# Nanobody substitutions against a DUF302 protein

The target was a DUF302 domain-containing protein from Flavobacteriaceae.

Target sequence: MKLTVEEKIFNKSFSETFDTIKSRIVNNGFLLLHVIDTKQIVSKHNIEISPLKQLLFFQPKYISQIMLENHLAINDIPLKIVVKYLEDNVTSVSYQNPAKNLLDYNLGNQIGEELMECIDTILKF

Starting nanobody, numbered sequentially: QVQLVETGGGLVQPGGSLRLSCTASGFTLSNAYMTWYRQAPGKQRELVAVISVGNNVENYTDSVRGRFTISRDNTKNMVYLQMNSLKPEDTAVYYCNVVGLKSWGQGTQVTVSS

In silico complex, binder last:
């Protein structure tokens, strides 16, 4: 499979998992740019789904090198973590692996690998 | 119509091993999150293990972590629970299920007794 999407399953509630990840994004030095509450959005259009939230975040220190070396990499920025309810105490967390999906931009340092290490740290709980 | 049939339970001594099987039909197994639950006498049904779609990502309740392994074989429409180092506390009826399904099969009895 060539998908760069990775998943972790937490034996925790949706709310606990989401709140913990949101807090850890900020505590690990990222700007939390946006939270998309997909359930709330589609509910306004009379579509009901289980809880689903998407956290958009980034670290600004990488932007100057990205713009210099290959600005098209902006299409894969910001980072996104998806938190999805499965059952009362079972939550799915998924994301694009930046070490893999940034690889083809040939950036001059290990930005993708550093970002993946940050995601690993954010999700280690 | 979804059908899930659990097999492989039995009586085993503490420290022993069993492999539970779940035969699945009526849905595409490779697109499903699959679970094992268990229910001991007088207790509520509790999650034991979960395995994700596609990636075989798995998680376990703390009391079985390192001893139990969930797996799937999509070509045979089978889900498995390998149970090692069994303890009397593992005595229960074990159920497999698909996430979102509210009905349960008959389950398979596991009894760990000296």
């Amino acid at each position: 499979m060539k998908l760069t999407v990775e998943e972790k399953i937490f034996n925790k509630s949706f709310s606990e998992t989401f709140d913990t990840i949101k807090s850890r994004i900020v505590n690990n030095g990222f700007l939390l740019l946006h939270v998309i509450d997909t359930k709330q959005i589609v509910s306004k259009h009379n579509i009901e789904i289980s809880p689903l939230k998407q956290l958009l975040f980034f670290q600004p220190k990488y932007i100057s090198q990205i713009m210099l070396e290959n600005h098209l990499a902006i299409n894969d920025i910001p980072l996104k973590i998806v938190v999805k309810y499965l059952e009362d105490n079972v939550t799915s967390v998924s994301y694009q692996n930046p070490a893999k999906n940034l690889l083809d931009y040939n950036l001059g340092n290990q930005i993708g690998e550093e970002l993946m290490e940050c995601i690993d740290t954010i999700l280690k709980f | 119509q979804v059908q899930l049939v659990e097999t492989g339970g039995g009586l085993v001594q503490p420290g022993g091993s069993l492999r539970l099987s779940c035969t699945a039909s009526g849905f595409t197994l490779s697109n499903a999150y699959m679970t094992w639950y268990r229910q001991a006498p007088g207790k509520q049904r509790e999650l034991v293990a979960v395995i994700s779609v596609g990636n075989n990502v798995e998680n376990y309740t703390d009391s079985v972590r390192g001893r139990f392994t969930i797996s799937r074989d999509n070509t045979k429409n089978m889900v498995y629970l390998q149970m090692n180092s069994l303890k009397p506390e593992d005595t229960a009826v074990y159920y497999c299920n698909v996430v979102g399904l509210k009905s349960w099969g008959q389950g398979t009895q596991v009894t760990v007794s000296s």

Every structure and outcome here came from computation, with no affinity ever measured.

## Step 1: Y33F+V50N+V53N+V99R

Y33F+V50N+V53N+V99R was predicted to bind much more weakly than its parent, the starting nanobody. Y33 in CDR1 had hydrogen-bonded to target E7 and rested against I9 and L86. V50 in CDR2 had covered target I9 and V90, V53 had grazed E7, and V99 in CDR3 had met L86 and E87. The variant could not be placed reliably. Losing the tyrosine hydroxyl or putting polar groups against greasy residues could each have hurt.

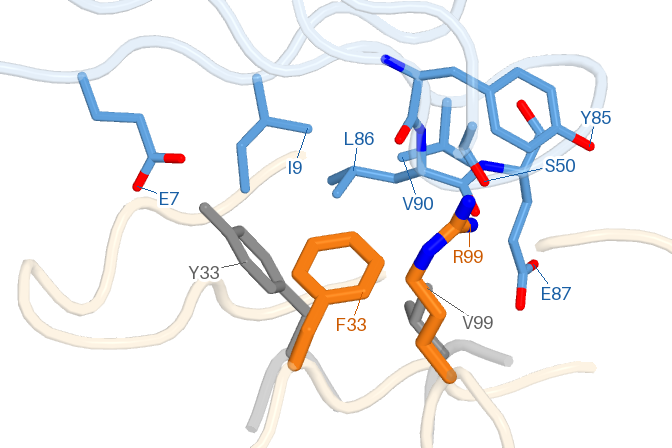
Y33F and V99R overlaid on the parent's pose near target E7, I9, L86 and E87, with old side chains gray, new ones orange and target residues blue. Only one of the repeated predictions is pictured each time, with dashes for its possible hydrogen bonds; the text counts only contacts that most of the models share.

## Step 2: Y33A+S52D+V98A+V99L

Predicted binding fell sharply with Y33A+S52D+V98A+V99L, and no dependable complex emerged. Alanine removed the ring at 33, while aspartate put a negative charge where S52 in CDR2 had hydrogen-bonded to the acidic target E7. Either was a plausible cause, though neither could be separated from the CDR3 changes.

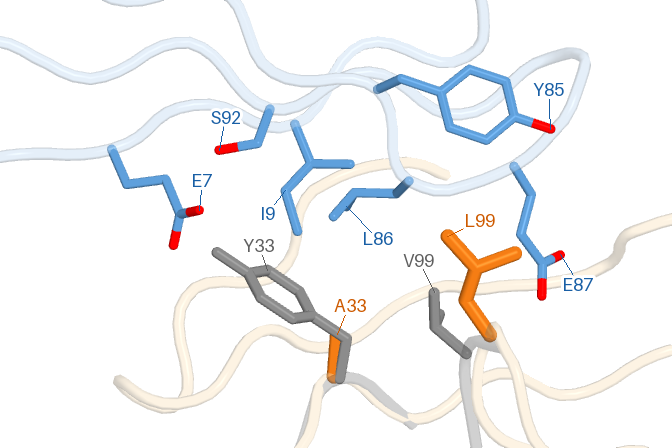
Y33A and V99L overlaid on the parent's pose beside target E7, I9, L86 and E87.

## Step 3: S52R+V53G+G54D+V57Q

S52R+V53G+G54D+V57Q, all in CDR2, was also expected to bind far more weakly. In the parent, S52 had bonded to target E7 and V57 had lain along E7, K8 and I9. Longer polar side chains may have fitted poorly against that strand, but the variant's position was too uncertain to tell.

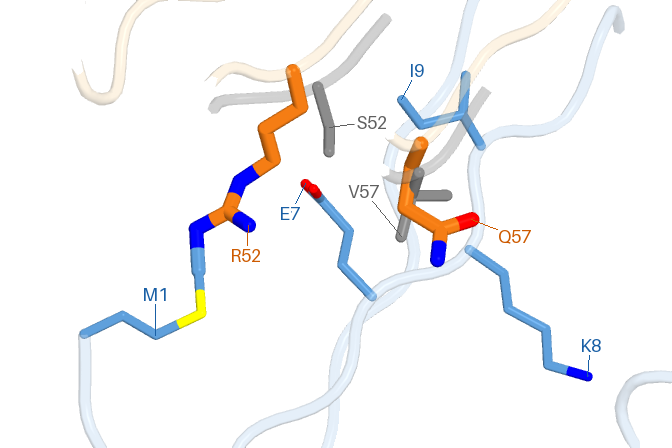
V57Q and S52R near target M1, E7, K8 and I9.

## Step 4: N56G

N56G was predicted to bind more tightly and became the parent. Neither residue at this CDR2 position touched the target consistently, so contacts did not explain the gain. Glycine can adopt backbone angles that other residues find costly, which may have eased the loop's turn.

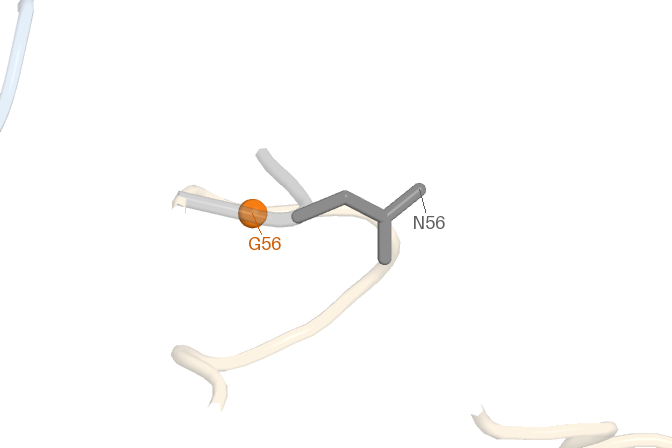
N56G, with no target residue close enough to draw.

## Step 5: T35S+V57T+V99L+G100A

With T35S+V57T+V99L+G100A, modelled binding was much weaker and the binding mode unresolved. The nanobody's T35 and G100 had only brushed target E87, while V57 had lain against E7 through I9, and V99 against L86 and E87. Each change was modest, but added bulk in CDR3 or a hydroxyl at 57 may have disturbed a close fit.

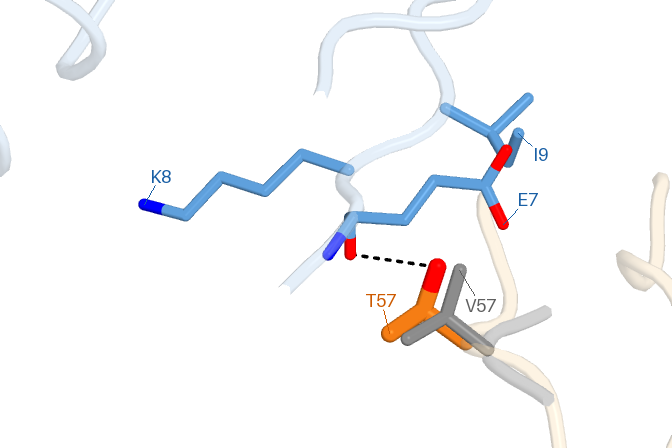
V57T beside target E7, K8 and I9.

## Step 6: V99A

V99A left predicted binding about the same and was not kept. Alanine still touched target L86 but no longer reached E87. Meanwhile, the backbone of the nanobody's G100 hydrogen-bonded to E87, and Y33 gained contact with target S92. The losses and gains may have cancelled.

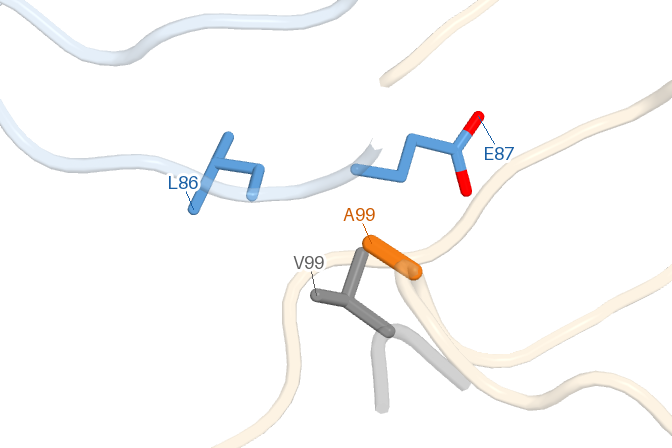
V99A next to target L86 and E87.

## Step 7: V53P+G54F+N55L+N59L

V53P+G54F+N55L+N59L was predicted to bind much more tightly, and this variant took over as parent. N55 had made no lasting contact, whereas L55 settled against target L3, V5 and E6. L59 gave up asparagine's hydrogen bonds to the I9 backbone and N11, but lay against both residues. P53 and F54 had no consistent partner.

Elsewhere, Y33 gained a hydrogen bond to target S92, while framework L47 lost contact with V90, and V50 loosened from I9 and V90. Wider nonpolar coverage of the target's first strand was a plausible benefit, though no single substitution could be credited from this step.

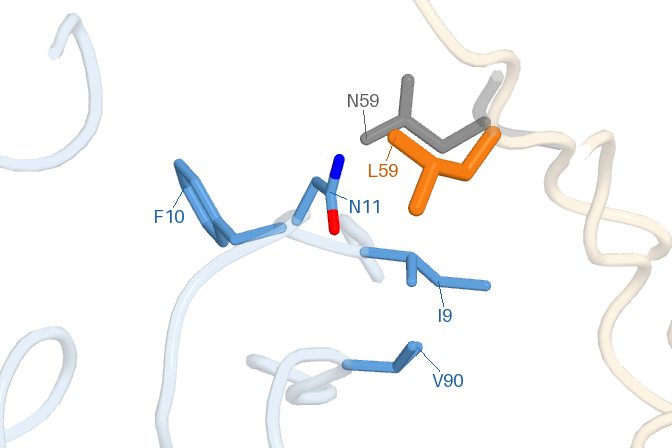
N59L near target I9, F10, N11 and V90.

## Step 8: V50P

V50P made predicted binding far weaker, leaving no trustworthy placement. V50 had only skimmed target I9 and V90 in this parent, so lost contact seemed an insufficient explanation. Proline lacks a backbone NH and suits strands poorly, so it may have distorted the base of CDR2.

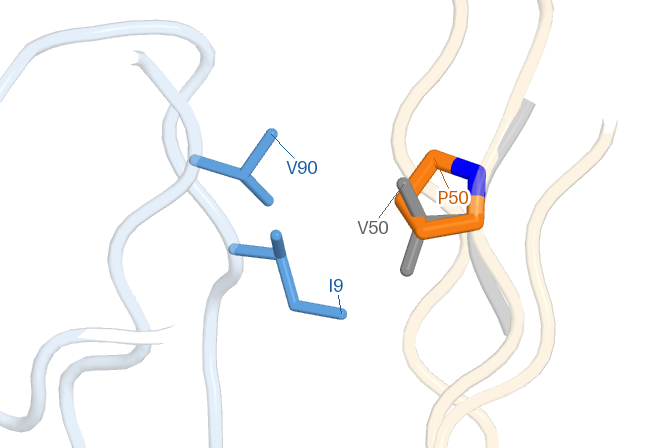
V50P overlaid on the parent's pose by target I9 and V90.

## Step 9: S52N

S52N was computed to bind much more weakly. Like serine, asparagine hydrogen-bonded to target E7, and it also pressed against that residue. The nanobody's L47 and V50 regained contact with target V90, but Y33 lost its hold on S92. The larger side chain may have shifted the interface, so keeping the hydrogen bond was not enough.

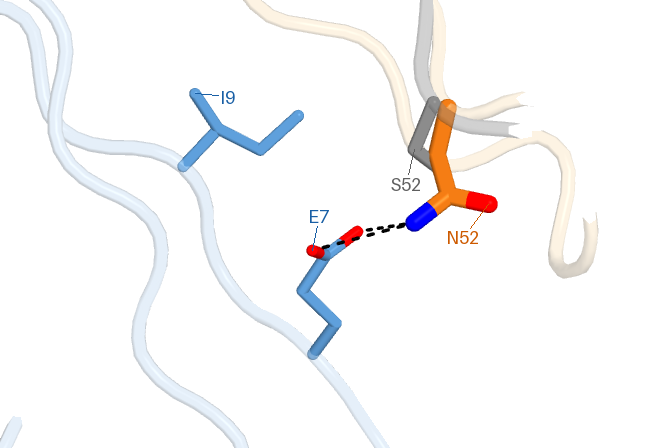
S52N beside target E7 and I9.

## Step 10: S52R

For S52R, the prediction was again much weaker binding. Arginine could in principle have replaced serine's hydrogen bond to target E7 with a salt bridge, but no credible complex formed. Together with asparagine, this suggested limited room at position 52.

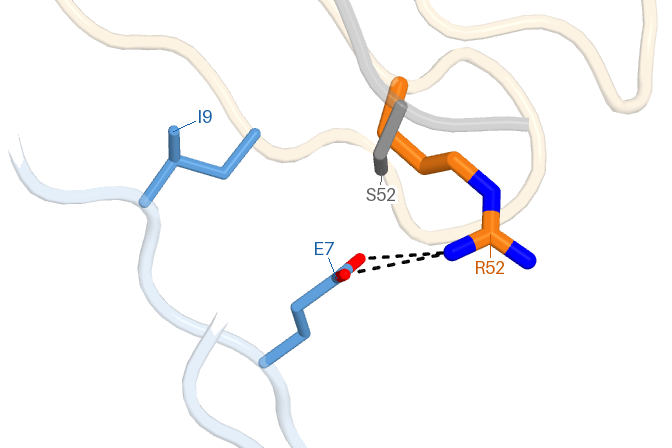
S52R near target E7 and I9.

## Step 11: F54E

F54E brought a large drop in predicted binding. Glutamate touched target M1, although the parent's phenylalanine had no regular partner. As with S52N, nanobody L47 and V50 returned to target V90 while Y33 lost S92. A negative charge may have been unwelcome near this acid-rich strand, or the ring may have supported the loop.

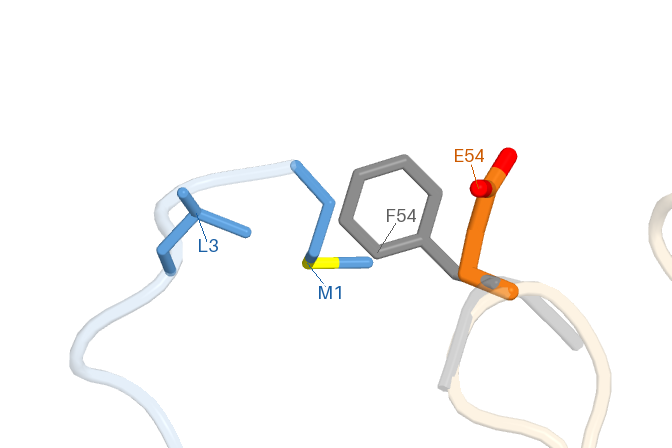
F54E near target M1 and L3.

## Step 12: F54A

F54A was predicted to bind more weakly, by a smaller margin than F54E. Alanine only grazed target M1, and Y33 no longer nestled against target S92. Since a neutral replacement also hurt, the ring itself seemed useful, perhaps in shaping CDR2, with charge adding a further penalty.

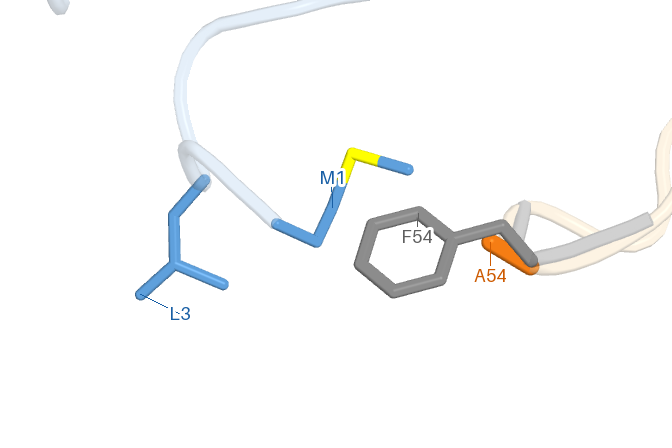
F54A near target M1 and L3.

## Step 13: V99A

On this parent, V99A was predicted to bind more tightly and was carried forward. As in step 6, alanine kept target L86 and released E87, which hydrogen-bonded to the G100 backbone. This time the nanobody's K102 also formed a salt bridge with target D88, and V50 regained V90. A smaller side chain probably let CDR3 settle closer, with a payoff that depended on the remodelled CDR2.

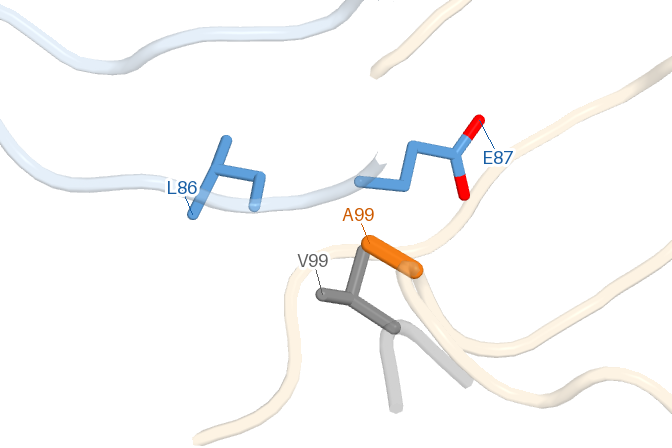
V99A beside target L86 and E87.

## Step 14: Y33V+V50L+L55V+L59Q

Y33V+V50L+L55V+L59Q was expected to bind far more weakly and could not be positioned with confidence. It altered much of the interface at once: Y33 at target E7, I9, L86 and S92, V50 at I9 and V90, L55 at V5 and E6, and L59 at I9 and N11. This step alone could not divide the blame.

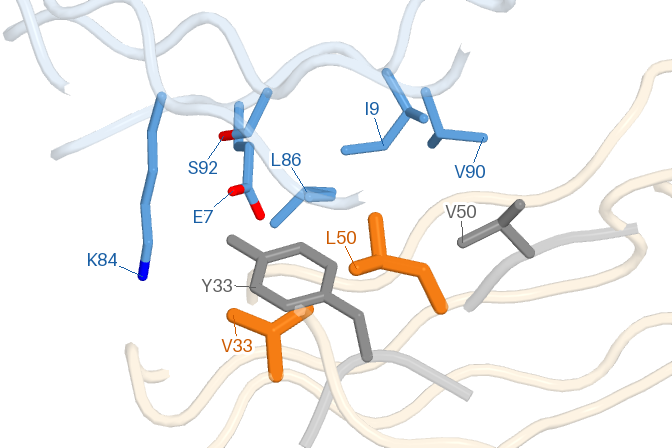
Y33V and V50L among target E7, I9, L86, V90 and S92.

## Step 15: L59I

Modelled binding weakened with L59I. Leucine had reached both target I9 and N11, whereas isoleucine met only I9. The two side chains are similarly greasy and equal in size, so branching closer to the backbone probably cost the reach toward N11.

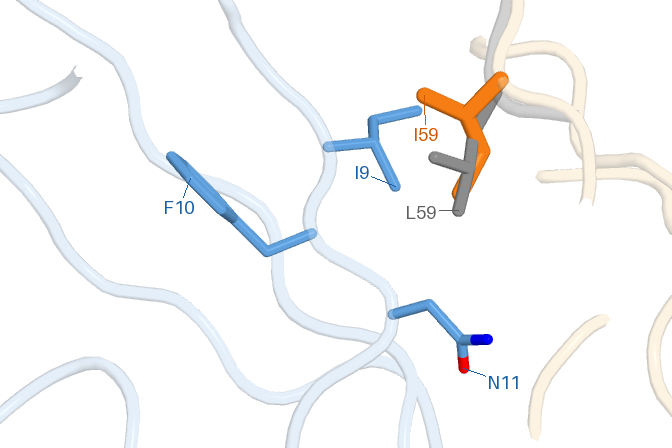
L59I alongside target I9, F10 and N11.

## Step 16: Y33K

Y33K was predicted to bind much more weakly, with no reliable arrangement of the complex. Lysine might have paired with target E7, but a flexible, charged chain was probably a poor stand-in for a flat ring against I9 and L86.

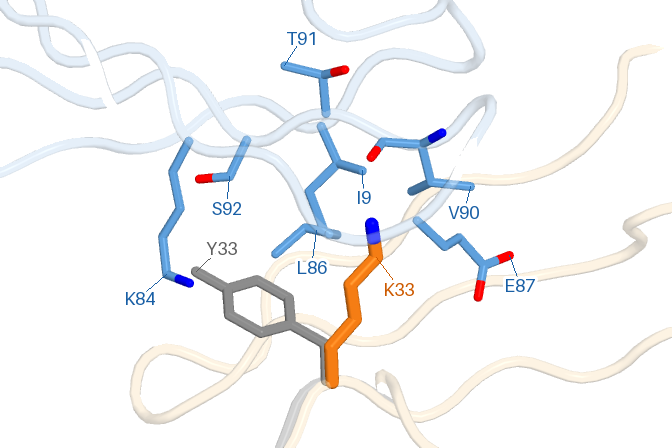
Y33K overlaid on the parent's pose near target I9, K84, L86 and S92.

## Step 17: S52R

S52R, now on the parent carrying A99, again gave far weaker predicted binding and no dependable placement. The change in CDR3 had apparently made no room for arginine where serine bonded to target E7.

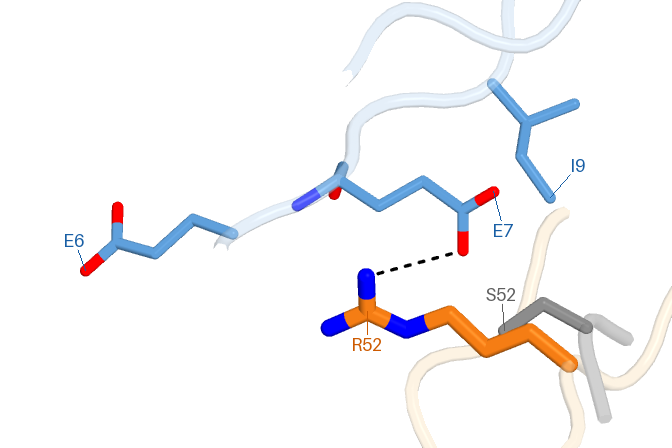
S52R near target E6, E7 and I9.

## Step 18: Y33L

With Y33L, predicted binding dropped steeply. Leucine retained target L86 but lost E7, I9 and S92. Although nanobody S52 picked up I9, framework Y37 lost its hydrogen bond and contact with target E87, and L55 left V5. Hydrophobicity alone did not seem to replace tyrosine's reach and hydroxyl.

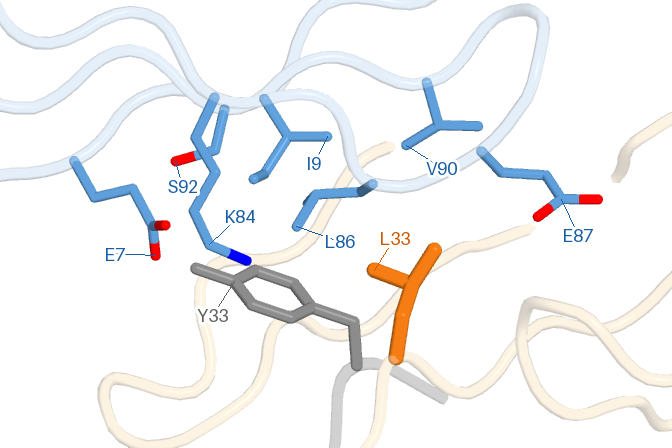
Y33L among target E7, I9, L86, E87 and S92.

## Step 19: Y33V

Y33V was likewise predicted to bind much more weakly. Of tyrosine's partners, valine kept only target L86. Nanobody A99 gained contact with target E87, but the K102 salt bridge to D88 disappeared. Like leucine, valine was probably too short to span the site, and it could not hydrogen-bond to E7.

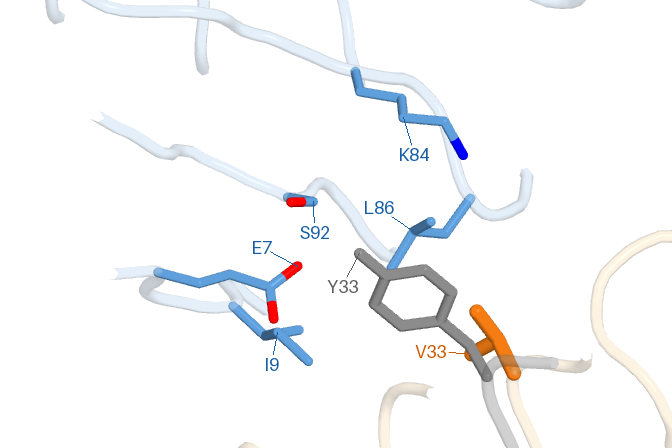
Y33V near target E7, I9, L86 and S92.

## What this target wants from a binder

The best design came from step 13 and carried V53P+G54F+N55L+N56G+N59L+V99A. It was predicted to bind much more tightly than the starting nanobody, with a confidently modelled interface.

Final sequence: QVQLVETGGGLVQPGGSLRLSCTASGFTLSNAYMTWYRQAPGKQRELVAVISPFLGVELYTDSVRGRFTISRDNTKNMVYLQMNSLKPEDTAVYYCNVAGLKSWGQGTQVTVSS

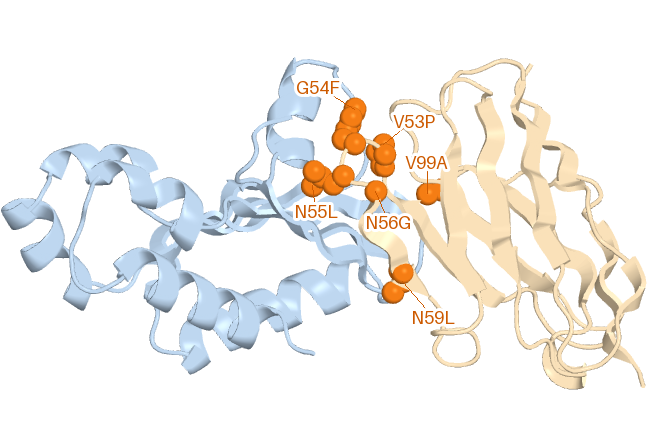
The final complex, with the target pale blue, the nanobody pale orange and side chains that differ from the start as orange spheres.

The predictions favored tyrosine at nanobody position 33, hydrogen-bonding to target E7 while spanning I9, L86 and S92, and a small serine at 52, also bonding to E7. Around them, they favored nonpolar coverage of the target's strands: V50 on I9 and V90, L55 on V5 and E6, V57 on E7 and I9, and L59 on I9 and N11. Phenylalanine suited position 54, where it touched target M1 in the final model, and glycine suited 56. L55 and V57 were never changed alone, so their individual value was less certain.

In CDR3, the predictions favored a small alanine at 99 against target L86, once CDR2 had been remodelled. It came with a G100 backbone bond to E87 and a K102 salt bridge to D88. Framework Y37 also bonded to E87 and L47 touched N11, though neither was varied.

The models disfavored aliphatic or charged replacements for Y33, larger side chains at 52, proline at 50, glutamate or alanine at 54, and isoleucine at 59. Despite the target's acidic surface, adding a positive charge at 33 or 52 weakened predicted binding, suggesting that fit mattered more there than opposite charge.